Nanobody swaps against a Bosea DUF4167 protein

The target is a DUF4167 domain-containing protein from an unclassified Bosea.

Target sequence: MNDRRPRTQMSRPAPRPQRGSLGPAAMRQAYERCLTLAQAAALAGDRIEAERHYQQAEHYLRSLAEERAA

Starting nanobody, numbered sequentially along the chain: QLQLVESGGGLVQAGGSLRLSCTASGSTYVMGWFRQGPGKEREFVAVINLNLTIIYYVDSVKGRFTISRDNAKNTLYLQMNSLKSEDTAVYYCAAIRGMYSSLSYWGKGTRVTVSS

In silico complex, binder last:
């Protein structure tokens, strides 16, 4: 009896957003850029813009976690 | 707890150059320049991070202004070339000492006047 797991999970999923599959070095640089921009916006007293950049920085940080080659 | 002192402001003709300095009393994470022109809100000019890998400018100064820092001297610089009358402002040095810190530090400013 073969009972193999179905392979339907590899049927091509819906297109993912085109955020790009940056390499780890590029993602680290994007993270640092967003963090610096957030700090600059915070200095200017623009809390909404600072938060936007912090959220984007957090996105790159999570992408750097185990994905490295995403 | 952090003190920032700007210097280098002055009167300069349009098309000229000026270099601003800002000495911090201690280390910082992010440093930047802001300016406030007559009757205007303070605006962002340029920012640089600690390891010198991220530099950002407002569009109106790109190609004319260069921000840099010397971490050994805790000093921030702004080289201003091709100055225009709209660059007339009090220029402020600003800093944040740590990542995610909300506490900002500001100098008293140095005046730059660009005459035609």
């Amino acid at each position: 009896m073969n009972d193999r797991r179905p392979r339907t999970q590899m049927s091509r999923p819906a297109p993912r957003p085109q955020r790009g599959s940056l390499g780890p070095a590029a993602m680290r640089q994007a993270y640092e850029r967003c963090l610096t921009l957030a700090q600059a916006a915070a200095l200017a007293g623009d809390r909404i813009e600072a938060e936007r950049h912090y959220q984007q920085a957090e996105h790159y940080l999570r992408s750097l976690a185990e994905e490295r080659a995403a | 707890q952090l003190q920032l002192v700007e210097s280098g402001g002055g009167l300069v003709q349009a098309g000229g150059s000026l270099r601003l300095s800002c000495t911090a009393s201690g280390s910082t994470y992010v440093m930047g320049w802001f300016r406030q022109g007559p009757g205007k809100e303070r605006e962002f000019v340029a920012v640089i991070n600690l390891n010198l890998t991220i530099i950002y400018y407002v569009d109106s100064v790109k190609g004319r202004f260069t921000i840099s820092r010397d971490n050994a001297k805790n000093t921030l610089y702004l080289q201003m070339n091709s100055l225009k009358s709209e660059d007339t402002a009090v220029y402020y040095c600003a800093a944040i000492r740590g990542m995610y810190s909300s506490l900002s530090y500001w100098g008293k400013g140095t005046r730059v006047t660009v005459s035609s």

All structures and binding effects described here are computed, not measured.

The first mutant combines I54V in the binder's CDR2 loop with M99A and Y100Q in CDR3. The starting design has no reliable pose, so the old contacts are unknown. With these swaps built in, the target is predicted to find the binder a tighter partner. V54 rests against target E32, R33 and T36, A99 makes a backbone hydrogen bond with target Q39, and Q100 grazes target Y31 and Q39. Smaller side chains may let the loops approach the helix, though no single swap can be credited. All three carry forward.

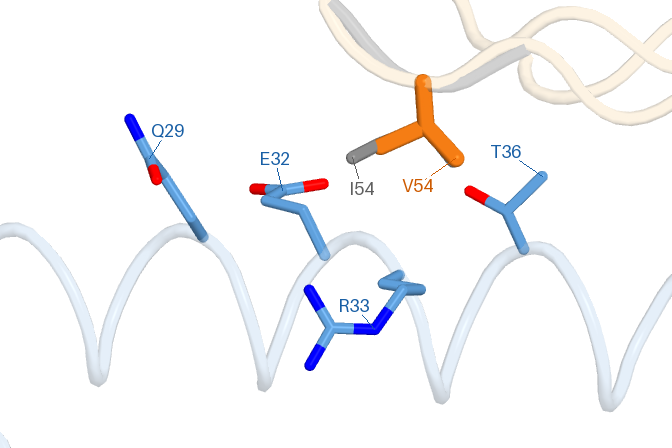
I54V near target Q29, E32, R33 and T36, with the old side chain gray, the new one orange and target residues blue. Here and below, any dashes link polar atoms that lie close in one sampled model; only those that persist from model to model count as bonds in the text.

N49Q lengthens a CDR2 residue lying against target T36, and S104F enlarges a CDR3 residue that brushes target L43. Carrying both, the binder is predicted to bind far worse than the best design so far. It has no dependable pose, perhaps because the extra bulk does not fit.

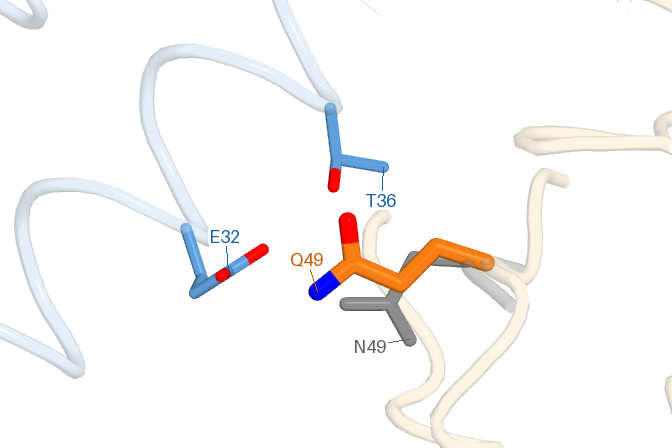
N49Q overlaid on the earlier pose, near target E32 and T36.

In CDR3, I96S replaces a residue resting on target Q39 and L43, and L103F one with no stable contact. With this pair, modelled binding gets much better, and both swaps stay. The pose shifts: S96 has no lasting contact, and F103 lightly meets target L43. Binder F44 gains target L43 and A44, and V54 gains target L37, while binder V30, F34 and V47 lose contacts. The benefit may come from this reseating on nonpolar surface.

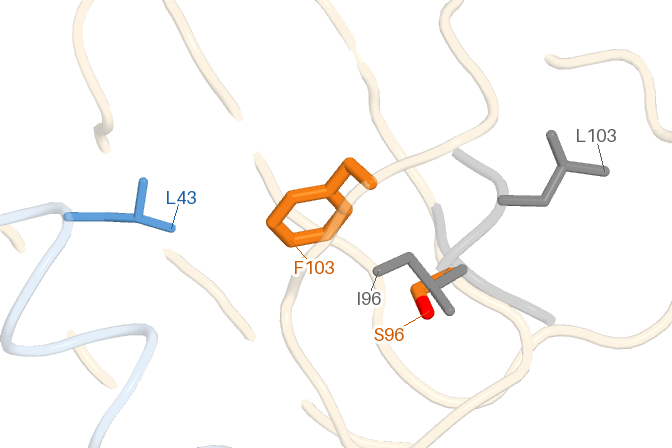
I96S and L103F near target L43, with the old binder overlaid on the new pose.

Y29R changes a CDR1 tyrosine that skims target E32 and T36. Alongside it, Y56T removes a ring just past CDR2 that covers target A40, A41 and A44 and hydrogen-bonds to D46. In predicted binding, this mutant is badly impaired. It cannot be placed reliably, possibly because threonine is too short to cover the alanine patch.

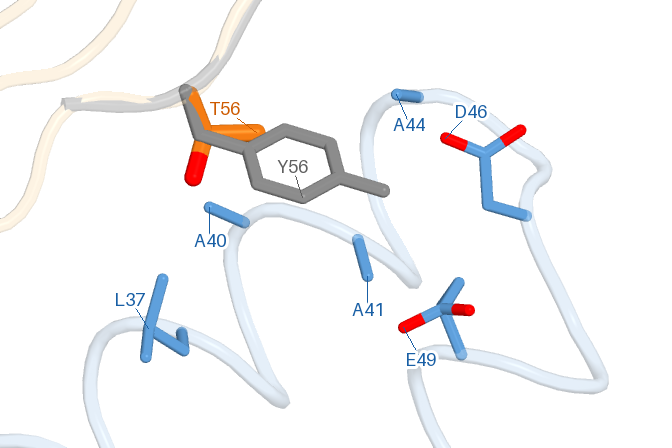
Y56T overlaid on the earlier pose, near target A40, A41, A44 and D46.

V30K replaces a CDR1 valine lying against target T36, and T53S trims a CDR2 residue that just reaches target R33. Relative to the best design so far, the pair raises predicted affinity, and both are kept. K30 hydrogen-bonds to target Q39, and S53 makes a backbone hydrogen bond with target R33. Binder N51 gains one with target Q29, and L52 settles against target Q29 and E32. These gains plausibly outweigh the backbone bonds that binder A99 and S101 lose with target T36 and Q39.

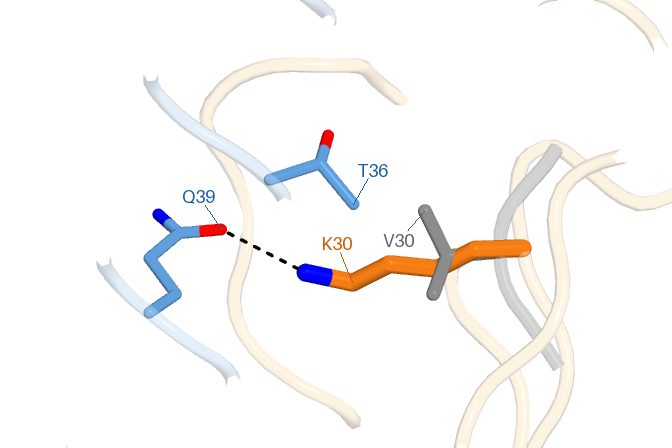
V30K near target T36 and Q39.

L52D puts a charge on a CDR2 position that lies across target Q29, E32 and R33, with a backbone bond to R33. Y56R puts another over target A40 and A41. Given these swaps, the target is expected to find the binder a much looser partner. No trustworthy pose emerges, and the cost of burying charges at either packing site is a likely reason.

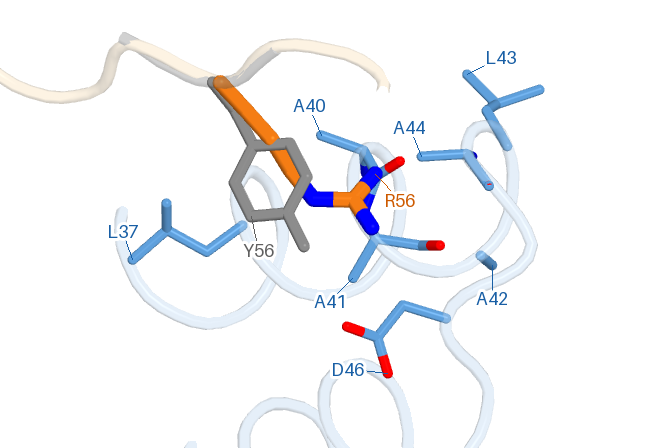
Y56R overlaid on the earlier pose, near target L37, A40, A41, A44 and D46.

The next mutant has S53G, V54I and A99G. S53 has its backbone bond with target R33, V54 sits on target R33, T36 and L37, and A99 grazes target E32, L35 and Q39. Carrying all three, the binder is modelled to bind far worse than the best design so far. G53 only brushes R33, I54 keeps valine's partners, and G99 has no stable contact. The glycines may leave both loops too flexible.

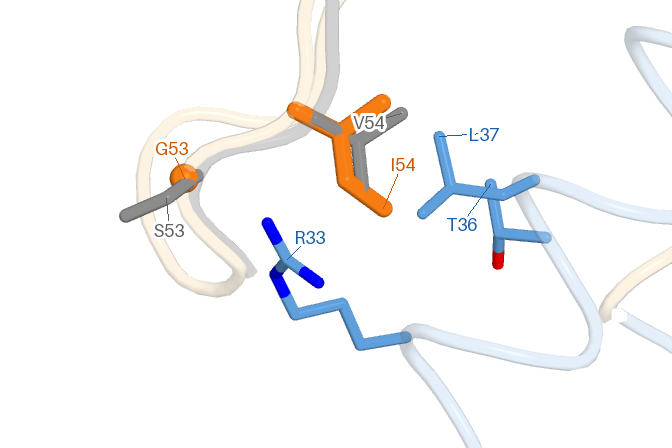
V54I and S53G near target R33, T36 and L37.

V54T introduces a hydroxyl where valine meets target R33, T36 and L37, while A99F adds a ring where alanine skims target E32, L35 and Q39. Here, predicted binding gets worse. T54 keeps the same partners, and F99 lies against target Y31, E32 and L35. Binder Y56 gains target L37 and Q100 a backbone bond with target Q39, but N51 and L52 lose theirs with target Q29 and R33. The added contacts apparently do not repay the disturbance to CDR2.

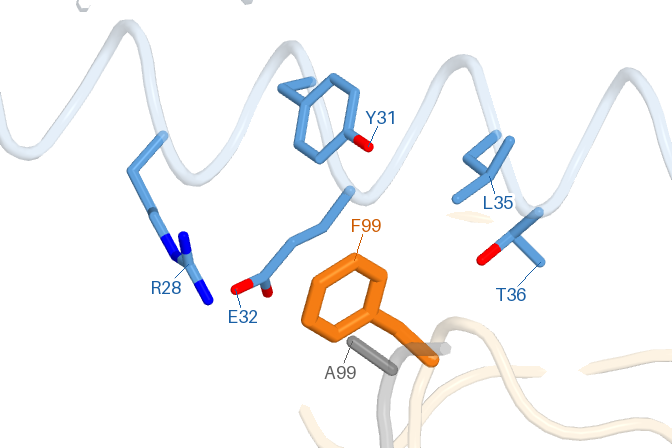
A99F near target R28, Y31, E32, L35 and T36.

V54T and A99F are tried again at the same sites, now with Q100F, whose glutamine lightly touches target Q39. In computed binding, this mutant is severely impaired against the best design so far. It has no reliable pose. Only Q100F separates it from the previous mutant, so a second neighbouring ring may crowd CDR3.

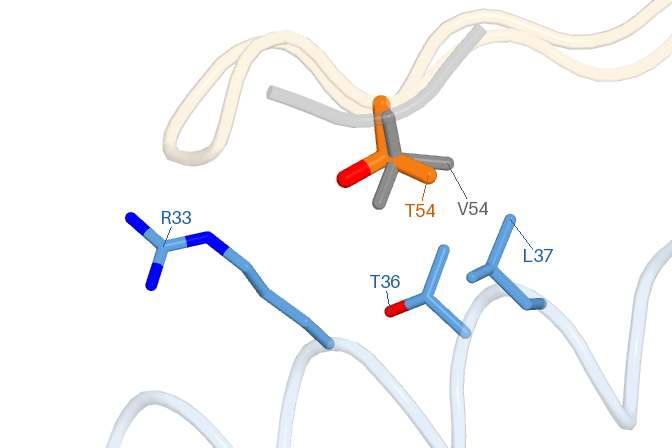
V54T near target R33, T36 and L37.

S53Q lengthens the serine bonded to target R33, and V54N makes the contact with target R33, T36 and L37 polar. Against the best design so far, the pair sharply lowers predicted affinity. The binder's placement becomes uncertain, perhaps because an amide is a poor substitute for valine beside target L37.

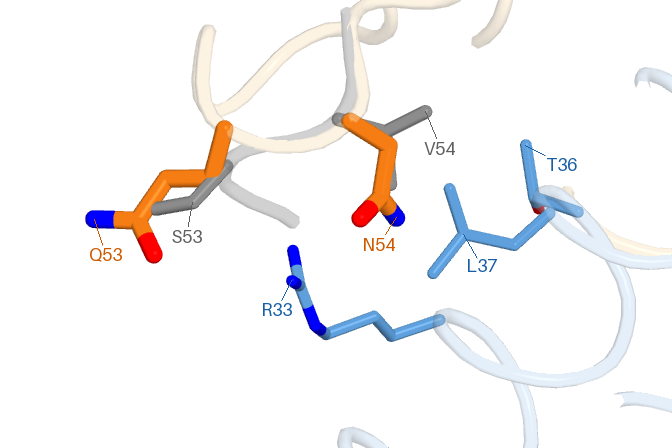
V54N and S53Q overlaid on the earlier pose, near target R33, T36 and L37.

L52Y enlarges the leucine on target Q29, E32 and R33, and F103I removes a ring that now rests on target L43. With these installed, the target should find the binder a far looser partner, by prediction. Neither new residue holds a contact. Binder Y29, N51 and S53 lose their hydrogen bonds, although K30 gains target T36 and Q100 gains target Y31 and L35. Tyrosine may be too large for the leucine's site.

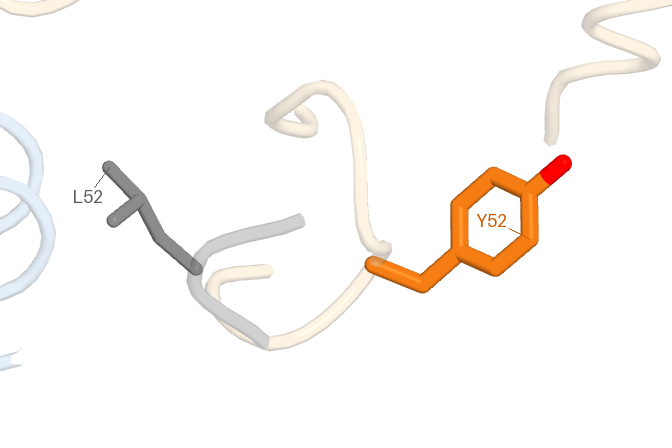
L52Y, with the old binder overlaid on the new pose.

L52I and F103V change the same leucine on target Q29, E32 and R33 and the same ring on target L43. Carrying them, the binder is expected to bind far worse than the best design so far. The pose shifts, with I52 on target Q29, R33 and T36 and its backbone bond intact, while V103 makes no lasting contact. Either altered branching at 52 or shorter reach at 103 could be responsible.

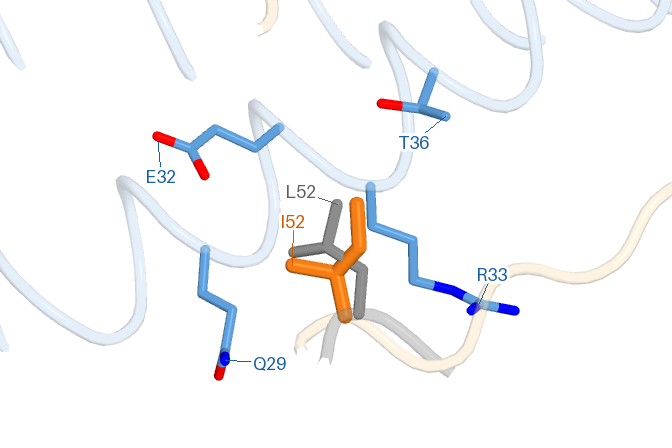
L52I near target Q29, E32, R33 and T36.

Y29G removes a tyrosine now hydrogen-bonded to target E32, and F103M replaces the ring on target L43. For this pair, modelled binding gets worse. Neither position keeps a stable contact, though binder Q100 gains target L35. The lost hydrogen bond and the lost packing may both contribute.

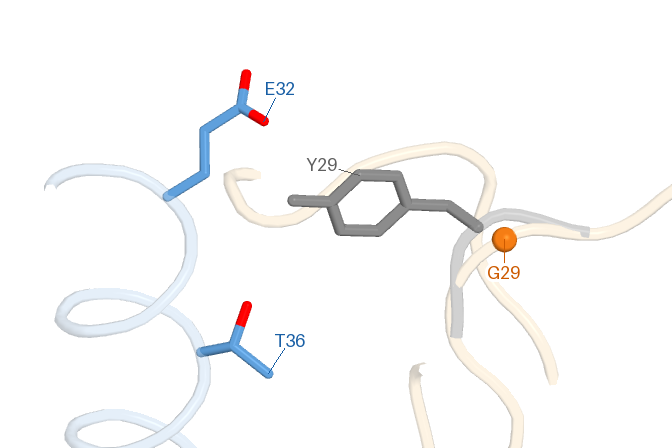
Y29G near target E32 and T36.

K30H, S53W and V54H put rings in place of the lysine bonded to target Q39, the serine bonded to target R33 and the valine on target R33, T36 and L37. Binding-wise, this mutant is predicted to be greatly impaired. No dependable pose is found, suggesting that adjacent rings may crowd CDR2 off the helix.

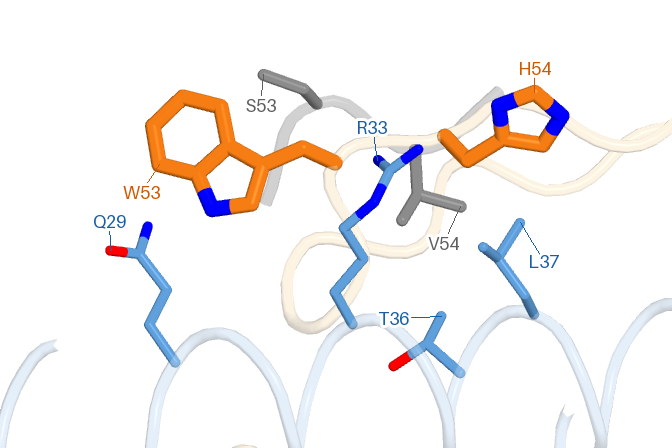
V54H and S53W overlaid on the earlier pose, near target Q29, R33, T36 and L37.

S53P alters the backbone that bonds with target R33, and V54E puts an acid where valine meets target R33, T36 and L37. Compared with the best design so far, they lower computed affinity by a wide margin. The pose is uncertain. Proline may distort the loop, and glutamate may be costly to bury even near an arginine.

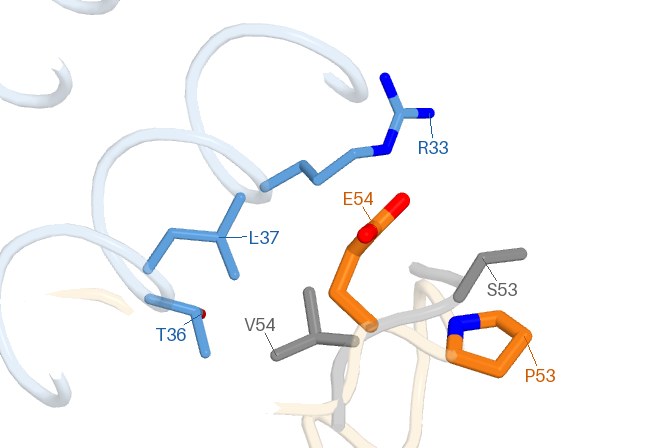
V54E and S53P near target R33, T36 and L37.

Y29L, L52I and V54K replace the tyrosine bonded to target E32 and the two residues covering target Q29, E32, R33, T36 and L37. With all three in place, the target is predicted to find the binder a much looser partner. No reliable pose shows why, though the lysine could be repelled by target R33.

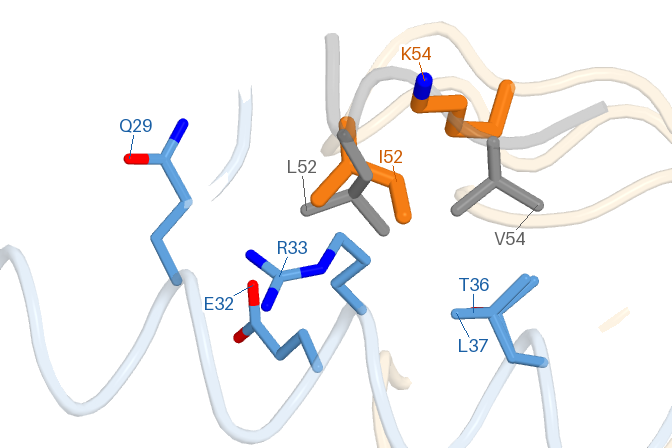
L52I and V54K near target Q29, E32, R33, T36 and L37.

N49D changes a residue now without a stable contact, L52G removes the side chain on target Q29, E32 and R33, and A99I enlarges one grazing target E32, L35 and Q39. Carrying these, the binder is computed to bind far worse than the best design so far. D49 brushes target R33, I99 meets target E32 and Y56 gains target L37. G52 holds no contact, however, and binder N51 and S53 lose their backbone bonds, suggesting that leucine helps seat the whole loop.

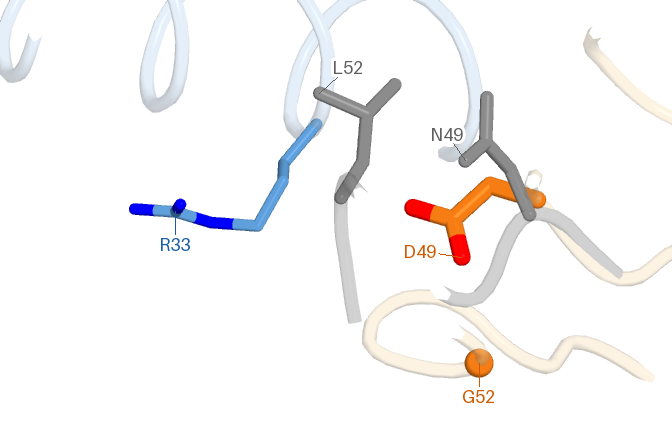
L52G and N49D near target R33, with the old binder overlaid on the new pose.

L52T and V54Q put polar groups where leucine covers target Q29, E32 and R33 and valine covers target R33, T36 and L37. With this pair, predicted binding gets much worse. The binder cannot be placed with confidence, plausibly because CDR2 has lost its nonpolar packing.

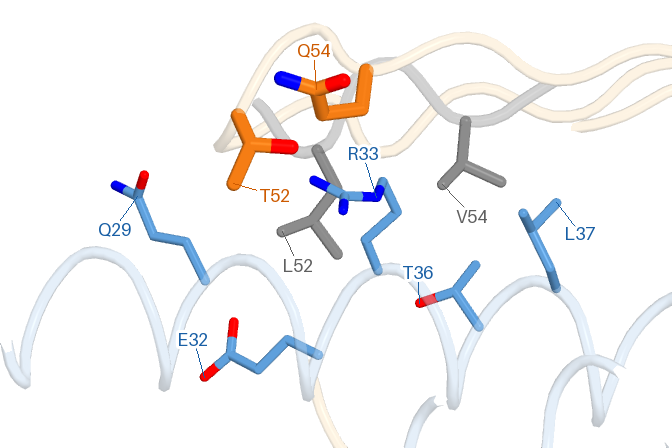
L52T and V54Q near target Q29, E32, R33, T36 and L37.

The best design overall is the fifth mutant, carrying V30K, T53S, I54V, I96S, M99A, Y100Q and L103F. It is predicted to bind far better than the start, with a confidently modelled interface.

Final sequence: QLQLVESGGGLVQAGGSLRLSCTASGSTYKMGWFRQGPGKEREFVAVINLNLSVIYYVDSVKGRFTISRDNAKNTLYLQMNSLKSEDTAVYYCAASRGAQSSFSYWGKGTRVTVSS

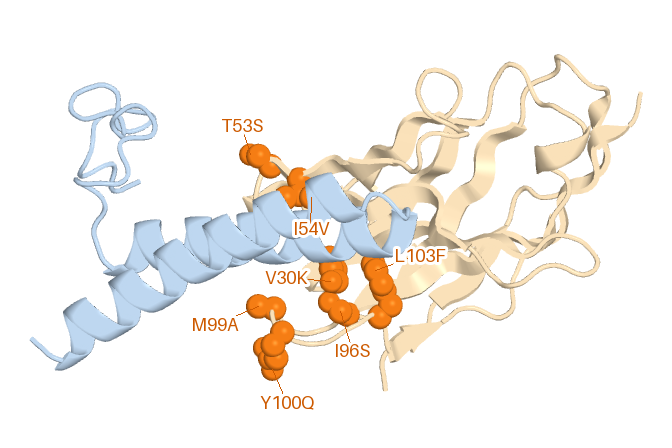
The final complex, with the target pale blue, the binder pale orange and side chains that differ from the start as orange spheres.

The predictions favor a binder that follows the target's helix from Q29 to A44. In CDR2 they favor compact nonpolar side chains, with L52 on target Q29, E32 and R33 and V54 on target R33, T36 and L37. Around them, binder N51, L52 and a small S53 make backbone hydrogen bonds with target Q29 and R33. In CDR1 they favor long hydrogen-bond donors, Y29 for target E32 and K30 for target Q39. The target's nonpolar patch of A40, A41, L43 and A44 suits the binder's aromatic F34, F44, Y56 and F103, together with V58. Binder D59 remains near the like-charged target D46, a pairing no mutant tests.

The predictions disfavor mutants with polar, charged or bulky residues at binder positions 52 and 54, and even those with isoleucine there. The same goes for glycine, proline or large residues at 53, loss of the ring at 29, 56 or 103, and paired phenylalanines at 99 and 100. Because the swaps come in groups, these single-position preferences remain inferences.